Scientist: The target is 8-oxo-dGTP diphosphatase from Chlorobiaceae, and the binder is a 66-residue minibinder.
Target sequence: MHTFTFCPKCGTPLQEAVIENRDRQQCPACSWIHYRNPLPVTIAFARNQDDELLVIRRAHPPAENEWALPGGFLETGETPEEGCLRELLEETSLKGRVEGLIGAYHRENEMYGSLLVIAYKIIVHTPEIRINHEVHEAGFYHPDALPDIRIPLHNQIISDAASLVSPGSLR
Starting binder: MKITREQALKLFEYLYKKYHPELAKDEELFYKRYKEFMKYYDENLENSGEDEYESYEEIEEFVKSR

This is the structural model for those sequences.
Amino acid sequence: MHTFTFCPKCGTPLQEAVIENRDRQQCPACSWIHYRNPLPVTIAFARNQDDELLVIRRAHPPAENEWALPGGFLETGETPEEGCLRELLEETSLKGRVEGLIGAYHRENEMYGSLLVIAYKIIVHTPEIRINHEVHEAGFYHPDALPDIRIPLHNQIISDAASLVSPGSLR
Amino acid sequence: MKITREQALKLFEYLYKKYHPELAKDEELFYKRYKEFMKYYDENLENSGEDEYESYEEIEEFVKSR
Repeated sequence: MHTFTFCPKCGTPLQEAVIENRDRQQCPACSWIHYRNPLPVTIAFARNQDDELLVIRRAHPPAENEWALPGGFLETGETPEEGCLRELLEETSLKGRVEGLIGAYHRENEMYGSLLVIAYKIIVHTPEIRINHEVHEAGFYHPDALPDIRIPLHNQIISDAASLVSPGSLR
Repeated sequence: MKITREQALKLFEYLYKKYHPELAKDEELFYKRYKEFMKYYDENLENSGEDEYESYEEIEEFVKSR
């Protein structure tokens, strides 16, 4: 799934090659090489001042109509933190700040191939959601009353975010 | 967020196989359709300012109409 059939530069069918001691795809016509670098994505675990979690319902594939954490592709020229805040702003009009890194994850996506997913804990400090056309609906929810999130990675991020909070252990 | 040319071409391959799985096995036809999409992309979508899902819908429509 992480392969091209045709060269994205010139359209010529790709061939297998060994390049820098790795199996890669190379165009025999224009010498383009598919290095198979994962695409970077950021995901926001964003909470308001009442510790409610922001979730969105996706408007488009992949996972169309599913509840999810906000996020999107990182762009050149921005830090991962900047990209995460930009996606949050674009999708929901919310402003916040990065509180910390939750983790980095590998994901396979049928549409885009290999992904590097970077998840941040964010504190939102503006109150009003205004969604864009990437999102059907969005809201802040108490942890006990979240919509049903069926995306396995997003549930893992939520679980990992909870583990970053000091447990209330008295032992 | 903008989709890159590489991402658009990968998405075309994915959608073509999704909607035309038997036709995708015809290597000559698949190659021809890929070249047609490359030309369509260069003429209509490059520098359009469309975001990722607007591009998805456009590519999906292109694939379904063939």
Everything we discuss, structures and outcomes alike, is computed; no binding has been measured.

Scientist: The first mutant carries p.Tyr56Phe. Tyr56 sits in the binder's helix 4 and packs on Pro61 and Met111 of the target. What does removing its hydroxyl do?

Colleague: Predicted affinity holds level, so the starting design remains the running best. Phe56 packs on the same two target residues. The ring probably does the work here, since the hydroxyl has no modelled partner on the target.

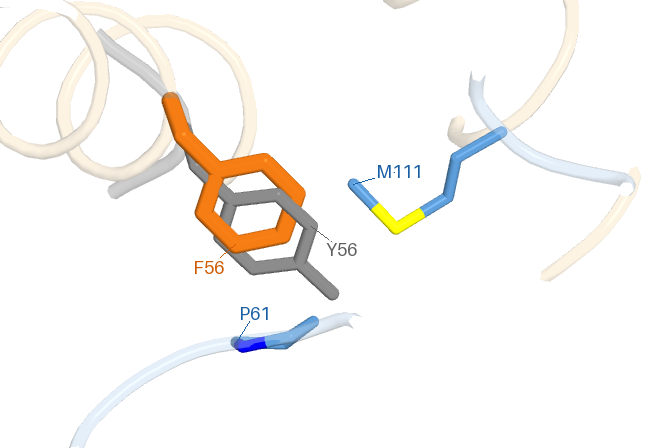
Close-up of p.Tyr56Phe beside the target's Pro61 and Met111, with the old side chain gray, the new one orange and the target's residues blue. Each close-up shows one of several predicted models, with close polar atoms joined by dashes; only those that persist from model to model count as bonds in the text.

Scientist: Next, p.Lys35Glu and p.Tyr53His together. Lys35, in helix 3, hydrogen-bonds to the target's Cys10 backbone and packs on Gly11. Tyr53, in helix 4, packs on the target's His60, His133 and Glu134. How does the pair fare?

Colleague: It is disfavored by the calculation, and neither substitution is kept. The model doesn't place the new side chains reliably, so their contacts can't be read. Reversing a charge and shrinking an aromatic residue could each hurt, but this mutant can't separate them.

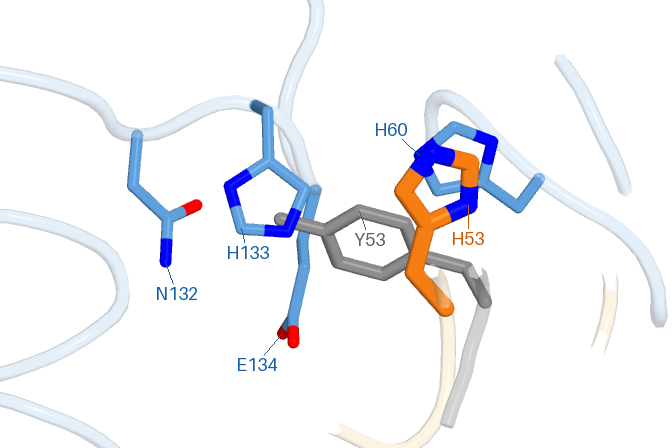
Close-up of p.Tyr53His near the target's His60, Asn132, His133 and Glu134.

Scientist: Then p.Glu52Gln alone. Glu52, in helix 4, packs on the target's Phe73 and hydrogen-bonds to Tyr112. Does it need its charge?

Colleague: Apparently not: the mutant is expected to bind about as well as the running best, which stays unchanged. Gln52 keeps no steady contact with the target, so the contacts Glu52 made seem to add little to the predicted affinity.

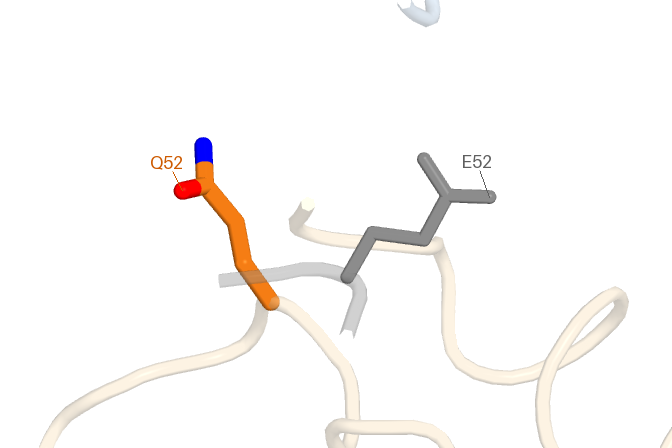
Close-up of p.Glu52Gln, with the old binder laid onto the new pose and no target residue close enough to be drawn.

Scientist: Two positions along, p.Glu54Lys reverses a charge. Glu54 only grazes the target's His133. Does the reversal matter?

Colleague: The calculation neither favors nor disfavors it, and Glu54 stays. Lys54 finds no lasting contact on the target. A side chain this loosely engaged probably has little influence, whichever charge it carries.

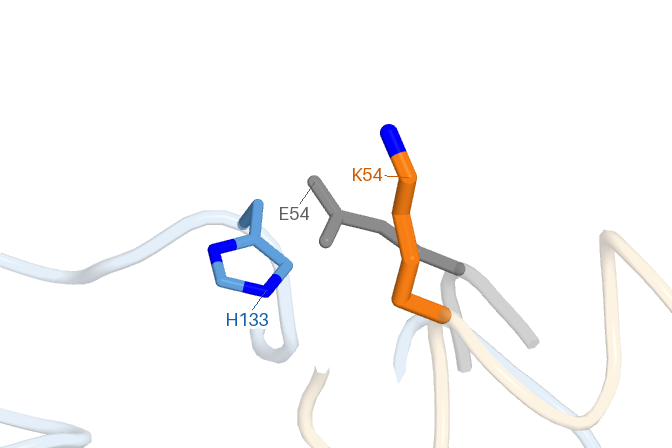
Close-up of p.Glu54Lys near the target's His133.

Scientist: Now p.Lys10Gly with p.Glu27Leu. Lys10, in helix 1, hydrogen-bonds to the target's Thr3 backbone and packs on Phe4. Glu27, in helix 3, has no steady contact with the target. What happens when both change?

Colleague: Predicted affinity rises, and both substitutions are carried forward. Gly10 merely brushes Phe4, while Leu27 lightly touches the target's Thr5 and Phe6. Elsewhere, the binder's Met1 gains a hydrogen bond from its backbone to the target's Glu75, Glu6 now packs on Trp32, and Lys35 loses Gly11. Leucine's greasy side chain may suit the surface near Phe6 better than a charged one, but the pair doesn't show which substitution helps.

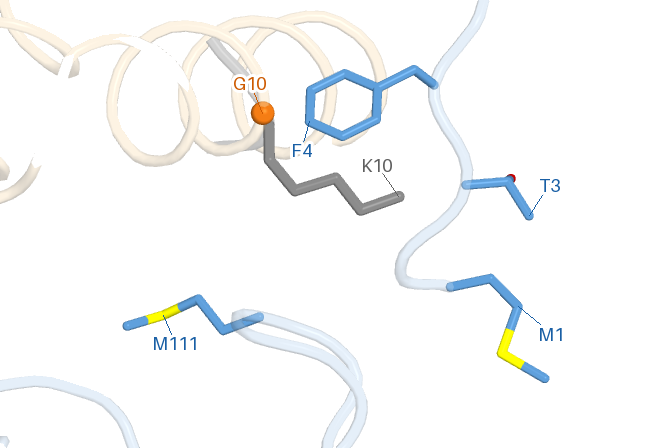
Close-up of p.Lys10Gly near the target's Met1, Thr3, Phe4 and Met111.

Scientist: On that new background comes p.Tyr31His. Tyr31, in helix 3, packs on the target's Phe6 and Pro13. Can a smaller ring serve?

Colleague: It can: the modelled interaction gets stronger, and His31 joins the running best. It still packs on Phe6 and Pro13, and its side chain adds a hydrogen bond to the target's Gly11 backbone. Two other hydrogen bonds disappear, from the binder's Met1 to Glu75 and from Arg5 to the Lys9 backbone. A ring that is both flat and polar plausibly suits this mixed surface.

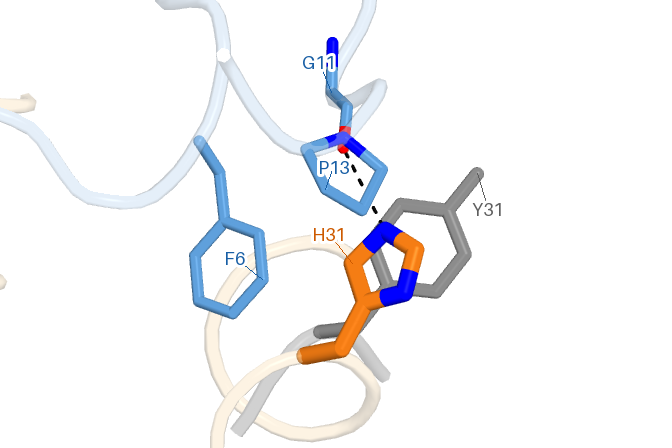
Close-up of p.Tyr31His beside the target's Phe6, Gly11 and Pro13.

Scientist: The following mutant pairs p.Arg5Tyr with p.Tyr53Gln. Arg5, in helix 1, hydrogen-bonds to the target's Pro8 backbone. Tyr53 now hydrogen-bonds to Arg58 and packs on His60 and Glu134. Are both replaceable?

Colleague: Not as a pair: predicted affinity falls, and the running best keeps Arg5 and Tyr53. Tyr5 scarcely meets Pro8, and Gln53 packs only on His60. The loss of polar contacts at both sites may contribute, though the blame can't be divided.

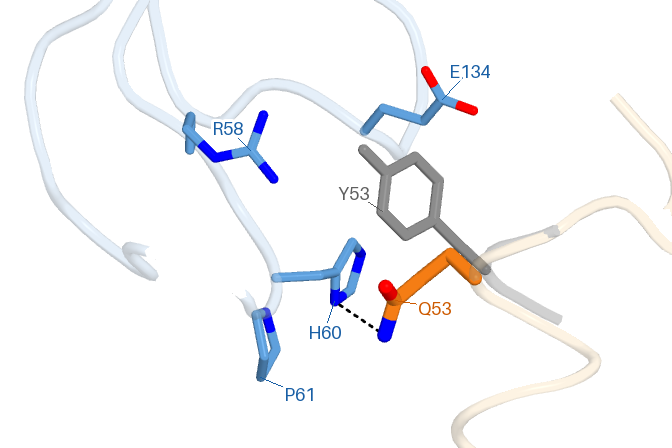
Close-up of p.Tyr53Gln near the target's Arg58, His60, Pro61 and Glu134.

Scientist: Position 35 returns with p.Lys35Leu. In the running best, Lys35 has no steady contact with the target. Does a hydrophobic side chain find something to hold?

Colleague: It packs on the target's Gly11, yet the mutant is expected to be neither a stronger nor a weaker binder, so Lys35 stays. Glycine has no side chain to pack against, which may be why the new contact brings so little.

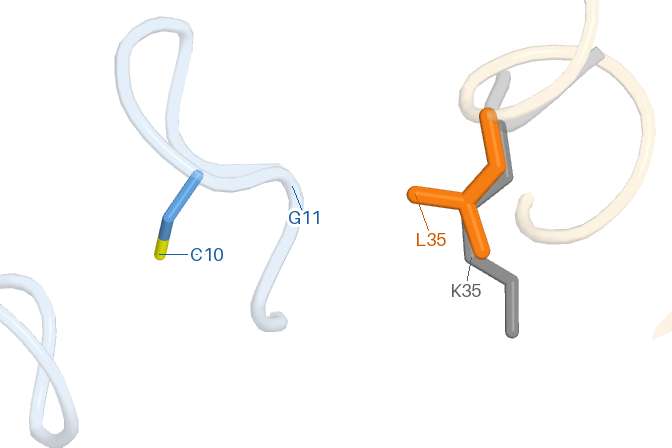
Close-up of p.Lys35Leu near the target's Cys10 and Gly11.

Scientist: Back in helix 1, p.Gln7Met. Gln7 just grazes Leu39 of the target. What does methionine do there?

Colleague: It is favored by the calculation and becomes part of the running best. Met7 packs on the target's Leu39, Phe73 and Tyr112, while Glu52 gives up its hydrogen bond to Tyr112. A long, flexible, hydrophobic side chain likely suits this largely greasy patch better than a polar amide.

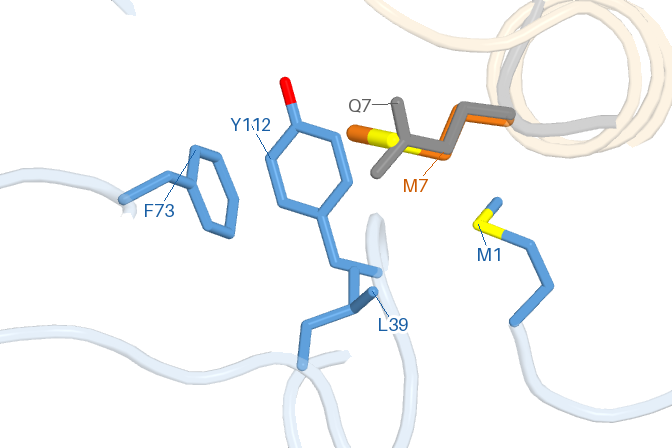
Close-up of p.Gln7Met among the target's Met1, Leu39, Phe73 and Tyr112.

Scientist: Two large residues shrink next: p.Met1Gly and p.Phe30Ala. The binder's Met1, in a loop, packs on the target's Phe73 and Glu75 and hydrogen-bonds to Glu75 through its backbone. Phe30, in helix 3, packs on Phe6. Is that bulk needed?

Colleague: Predicted affinity is about the same, so neither substitution is adopted. Gly1 makes a backbone hydrogen bond to the target's Glu87 instead, and Ala30 still packs on Phe6. The binder's Ile3 moves onto Phe73, and Glu52 regains its bond to Tyr112. Ile3 may stand in for the lost methionine, as both are hydrophobic.

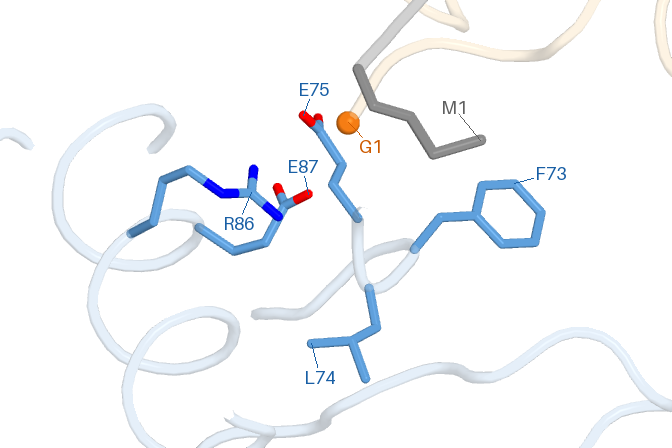
Close-up of p.Met1Gly near the target's Phe73, Leu74, Glu75, Arg86 and Glu87.

Scientist: Glu54 changes again, this time as p.Glu54Gln. It has no steady partner on the target in the running best. Does a neutral side chain do any better?

Colleague: The modelled interaction is essentially unchanged, and Glu54 remains. Gln54 lightly touches the target's His133, while Met7 loses its packing on Leu39. As with lysine here, the position seems too peripheral for its charge to count.

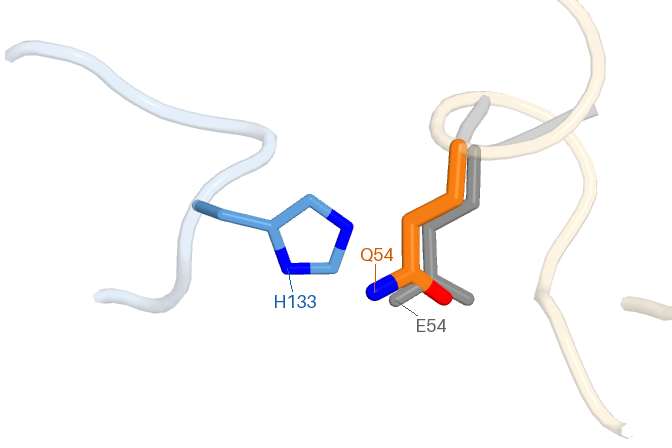
Close-up of p.Glu54Gln near the target's His133.

Scientist: What about p.Tyr53Leu, by itself? Tyr53 packs on the target's His60 and Glu134 in the running best.

Colleague: The mutant is predicted to bind about equally well, so Tyr53 is retained. Leu53 packs on His60, His133 and Glu134. Around it, Glu6 gains packing on Phe4 but loses its hydrogen bond to Trp32, Lys35 packs on Gly11, and Glu52 bonds to Tyr112. A bulky hydrophobic side chain can apparently replace the aromatic ring.

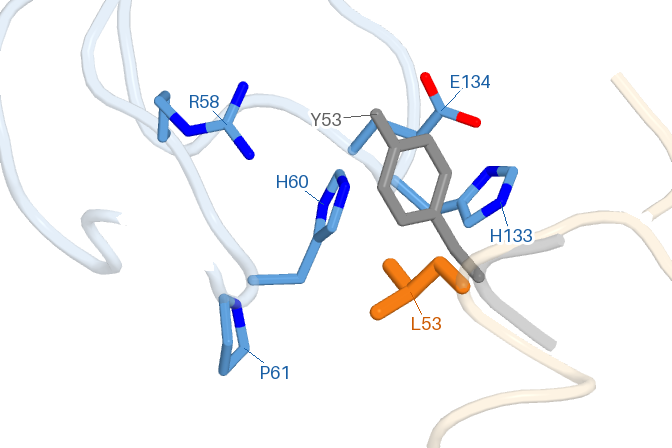
Close-up of p.Tyr53Leu near the target's Arg58, His60, Pro61, His133 and Glu134.

Scientist: Then p.Met7Ser tests the methionine adopted earlier, which packs on the target's Leu39, Phe73 and Tyr112. Can a small polar residue hold that spot?

Colleague: It is expected to be a weaker binder, and Met7 stays. Ser7 leaves all three residues and only skims the target's His2. Leu11 picks up packing on His2, and Glu52 bonds to Tyr112, but neither makes up the loss. Serine is probably too short and too polar for this patch.

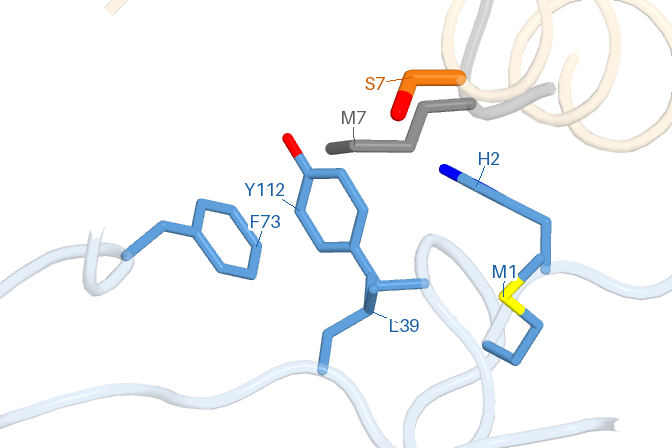
Close-up of p.Met7Ser near the target's Met1, His2, Leu39, Phe73 and Tyr112.

Scientist: Another helix 1 pair: p.Leu11Tyr and p.Glu13Val. Leu11 packs on the target's Met111 and Tyr112. Glu13 packs on Phe4 and Thr5, and hydrogen-bonds to Thr5's side chain and to the backbone of Thr5 and Phe6. What does the pair do?

Colleague: Predicted affinity falls sharply, and both substitutions are dropped. Tyr11 packs on the target's Met1 and Tyr112, but Val13 only brushes Thr3 and Thr5. Met7 also loses Leu39 and Tyr112, while Lys17 gains a bond to Thr5 and Glu52 one to Tyr112. Valine's side chain can't hydrogen-bond, a likely part of the cost, though Tyr11 may share it.

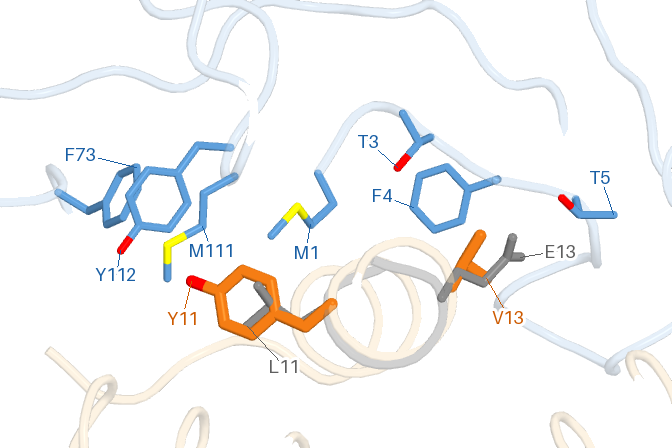
Close-up of p.Leu11Tyr and p.Glu13Val near the target's Met1, Thr3, Phe4, Thr5, Phe73, Met111 and Tyr112.

Scientist: Would a small polar residue do at 13? This mutant has p.Glu13Ser, with the same Glu13 contacts at stake, plus p.Glu52Asp, where Glu52 packs on the target's Phe73.

Colleague: The calculation disfavors it, and the running best is unchanged. Neither Ser13 nor Asp52 keeps a steady contact with the target. Glu6 trades its bond to Trp32 for packing on Phe4, and Met7 loses Leu39. Both new side chains are shorter, which may be the trouble. Glu52Gln cost little earlier, so suspicion leans toward position 13, without proof.

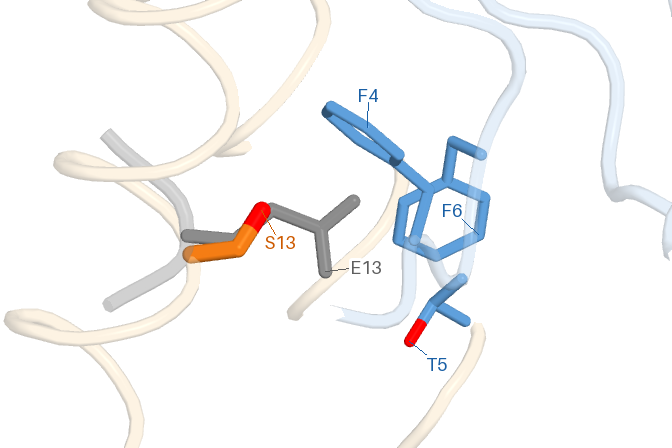
Close-up of p.Glu13Ser near the target's Thr4-side residues Phe4, Thr5 and Phe6.

Scientist: Position 52 comes up alone as p.Glu52Val, again removing the residue that packs on Phe73. Does it want something hydrophobic?

Colleague: It shows no clear preference: predicted affinity stays level, and Glu52 is kept. Val52 lightly touches the target's Tyr112, and Met7 loses Leu39. With glutamine also neutral here, the position seems tolerant of both polar and hydrophobic side chains.

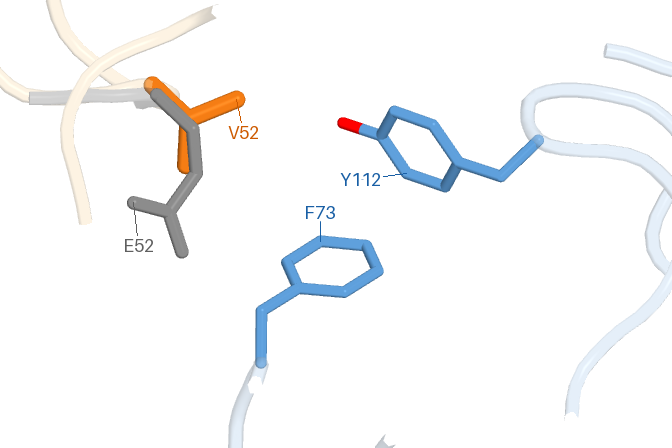
Close-up of p.Glu52Val near the target's Phe73 and Tyr112.

Scientist: Now a gentler change at 13, p.Glu13Gln, alongside p.Phe30Met. Glu13 still has its packing and hydrogen bonds around Phe4, Thr5 and Phe6, and Phe30 packs on Phe6. Is glutamine close enough?

Colleague: The mutant is predicted to be a weaker binder, so neither substitution is kept. Gln13 packs on Phe4 and hydrogen-bonds to the backbone of Thr3 and Thr5, while Met30 still packs on Phe6. Glutamine matches glutamate in size but lacks its negative charge, so the charge may matter, unless Met30 is responsible.

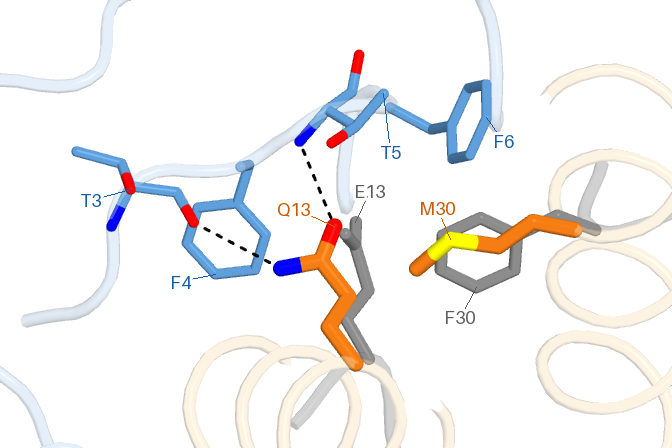
Close-up of p.Glu13Gln and p.Phe30Met near the target's Thr3, Phe4, Thr5 and Phe6.

Scientist: And a full charge reversal, p.Glu13Lys, together with p.Arg5Lys? Arg5 hydrogen-bonds to the target's Pro8 backbone, and Glu13 has the same contacts as before.

Colleague: The modelled interaction gets much weaker, and both originals stay. Lys13 hydrogen-bonds to the side chains of Thr3 and Thr5, Lys5 barely reaches Pro8, and Tyr34 loses its bond to the Cys7 backbone. A positive charge seems a poor substitute at 13, though Lys5 may add to the loss.

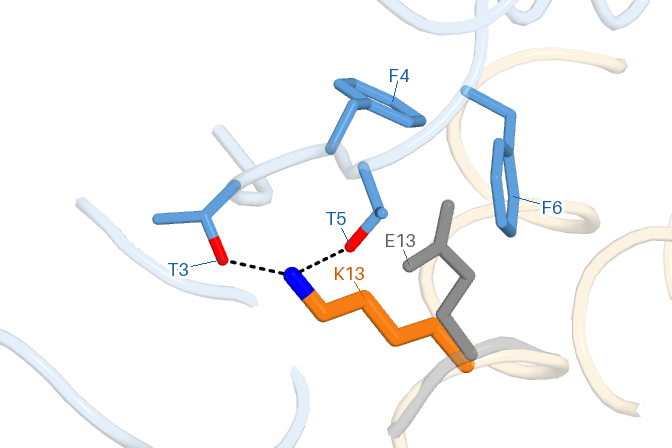
Close-up of p.Glu13Lys near the target's Thr3, Phe4, Thr5 and Phe6.

Scientist: Next door is p.Tyr14Gln. Tyr14 packs on the target's Glu110 and Met111. Can an amide replace the ring?

Colleague: Predicted affinity falls, so Tyr14 stays. Gln14 still packs on Met111 and adds a hydrogen bond to its backbone, but it leaves Glu110. The smaller, non-aromatic side chain probably buries less surface, and the new bond doesn't compensate.

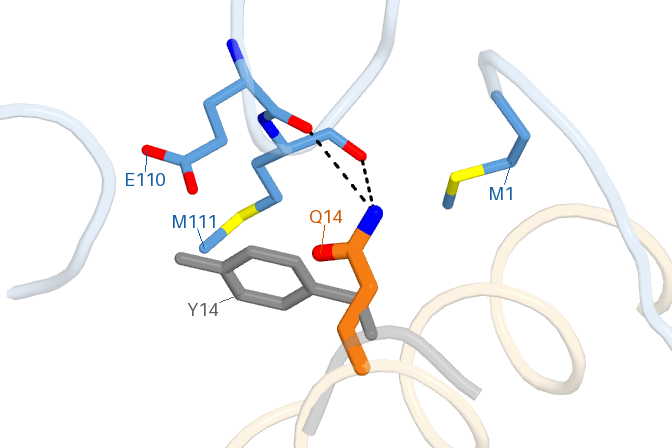
Close-up of p.Tyr14Gln near the target's Met1, Glu110 and Met111.

Scientist: So which design comes out on top?

Colleague: The one with p.Gln7Met, p.Lys10Gly, p.Glu27Leu and p.Tyr31His, which is predicted to bind far more strongly than the starting design.
Final binder: MKITREMALGLFEYLYKKYHPELAKDLELFHKRYKEFMKYYDENLENSGEDEYESYEEIEEFVKSR

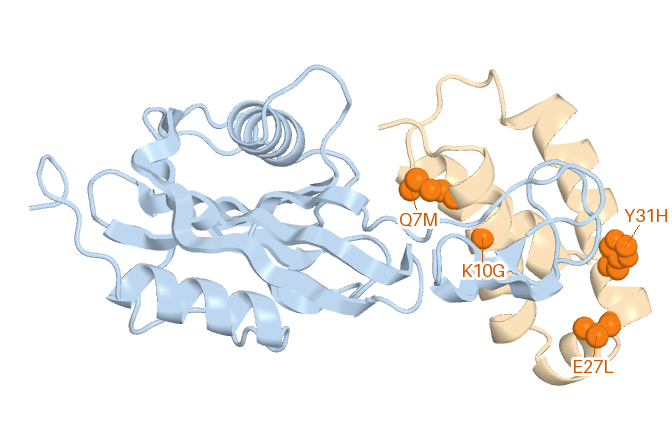
The whole final complex, with the target pale blue, the binder pale orange and the side chains that differ from the start shown as orange spheres.

Scientist: What does this target want from a binder, then?

Colleague: The predictions favor a helix 1 that matches two different surfaces. Position 7 faces Leu39, Phe73 and Tyr112 and wants a long hydrophobic side chain: methionine beats both glutamine and serine in single substitutions. Position 13 faces Phe4, Thr5 and Phe6 and favors glutamate. Valine, serine, glutamine and lysine all appear in weaker mutants, though always with a second substitution. Position 14 favors tyrosine against Glu110 and Met111, at least over glutamine.

Scientist: And beyond those three?

Colleague: In helix 3, histidine at 31 is favored over tyrosine, combining packing on Phe6 and Pro13 with a hydrogen bond to Gly11. Leu27 and Gly10 are favored only as a pair. Arg5 is worth keeping for its bond to Pro8, but tyrosine and lysine there were tried only in losing pairs. Helix 4 is more forgiving: 52 accepts glutamine or valine, 54 lysine or glutamine, 56 phenylalanine, and 53 leucine. Histidine and glutamine at 53 occur only in losing pairs, so they remain doubtful.

Scientist: What should a designer avoid?

Colleague: By these predictions, a short polar residue at 7, the loss of tyrosine at 14 and, with less certainty, any replacement of Glu13, above all by valine or lysine. New contacts alone are a poor guide: Leu35 gains packing and Gln14 gains a hydrogen bond, yet neither mutant is expected to bind more strongly.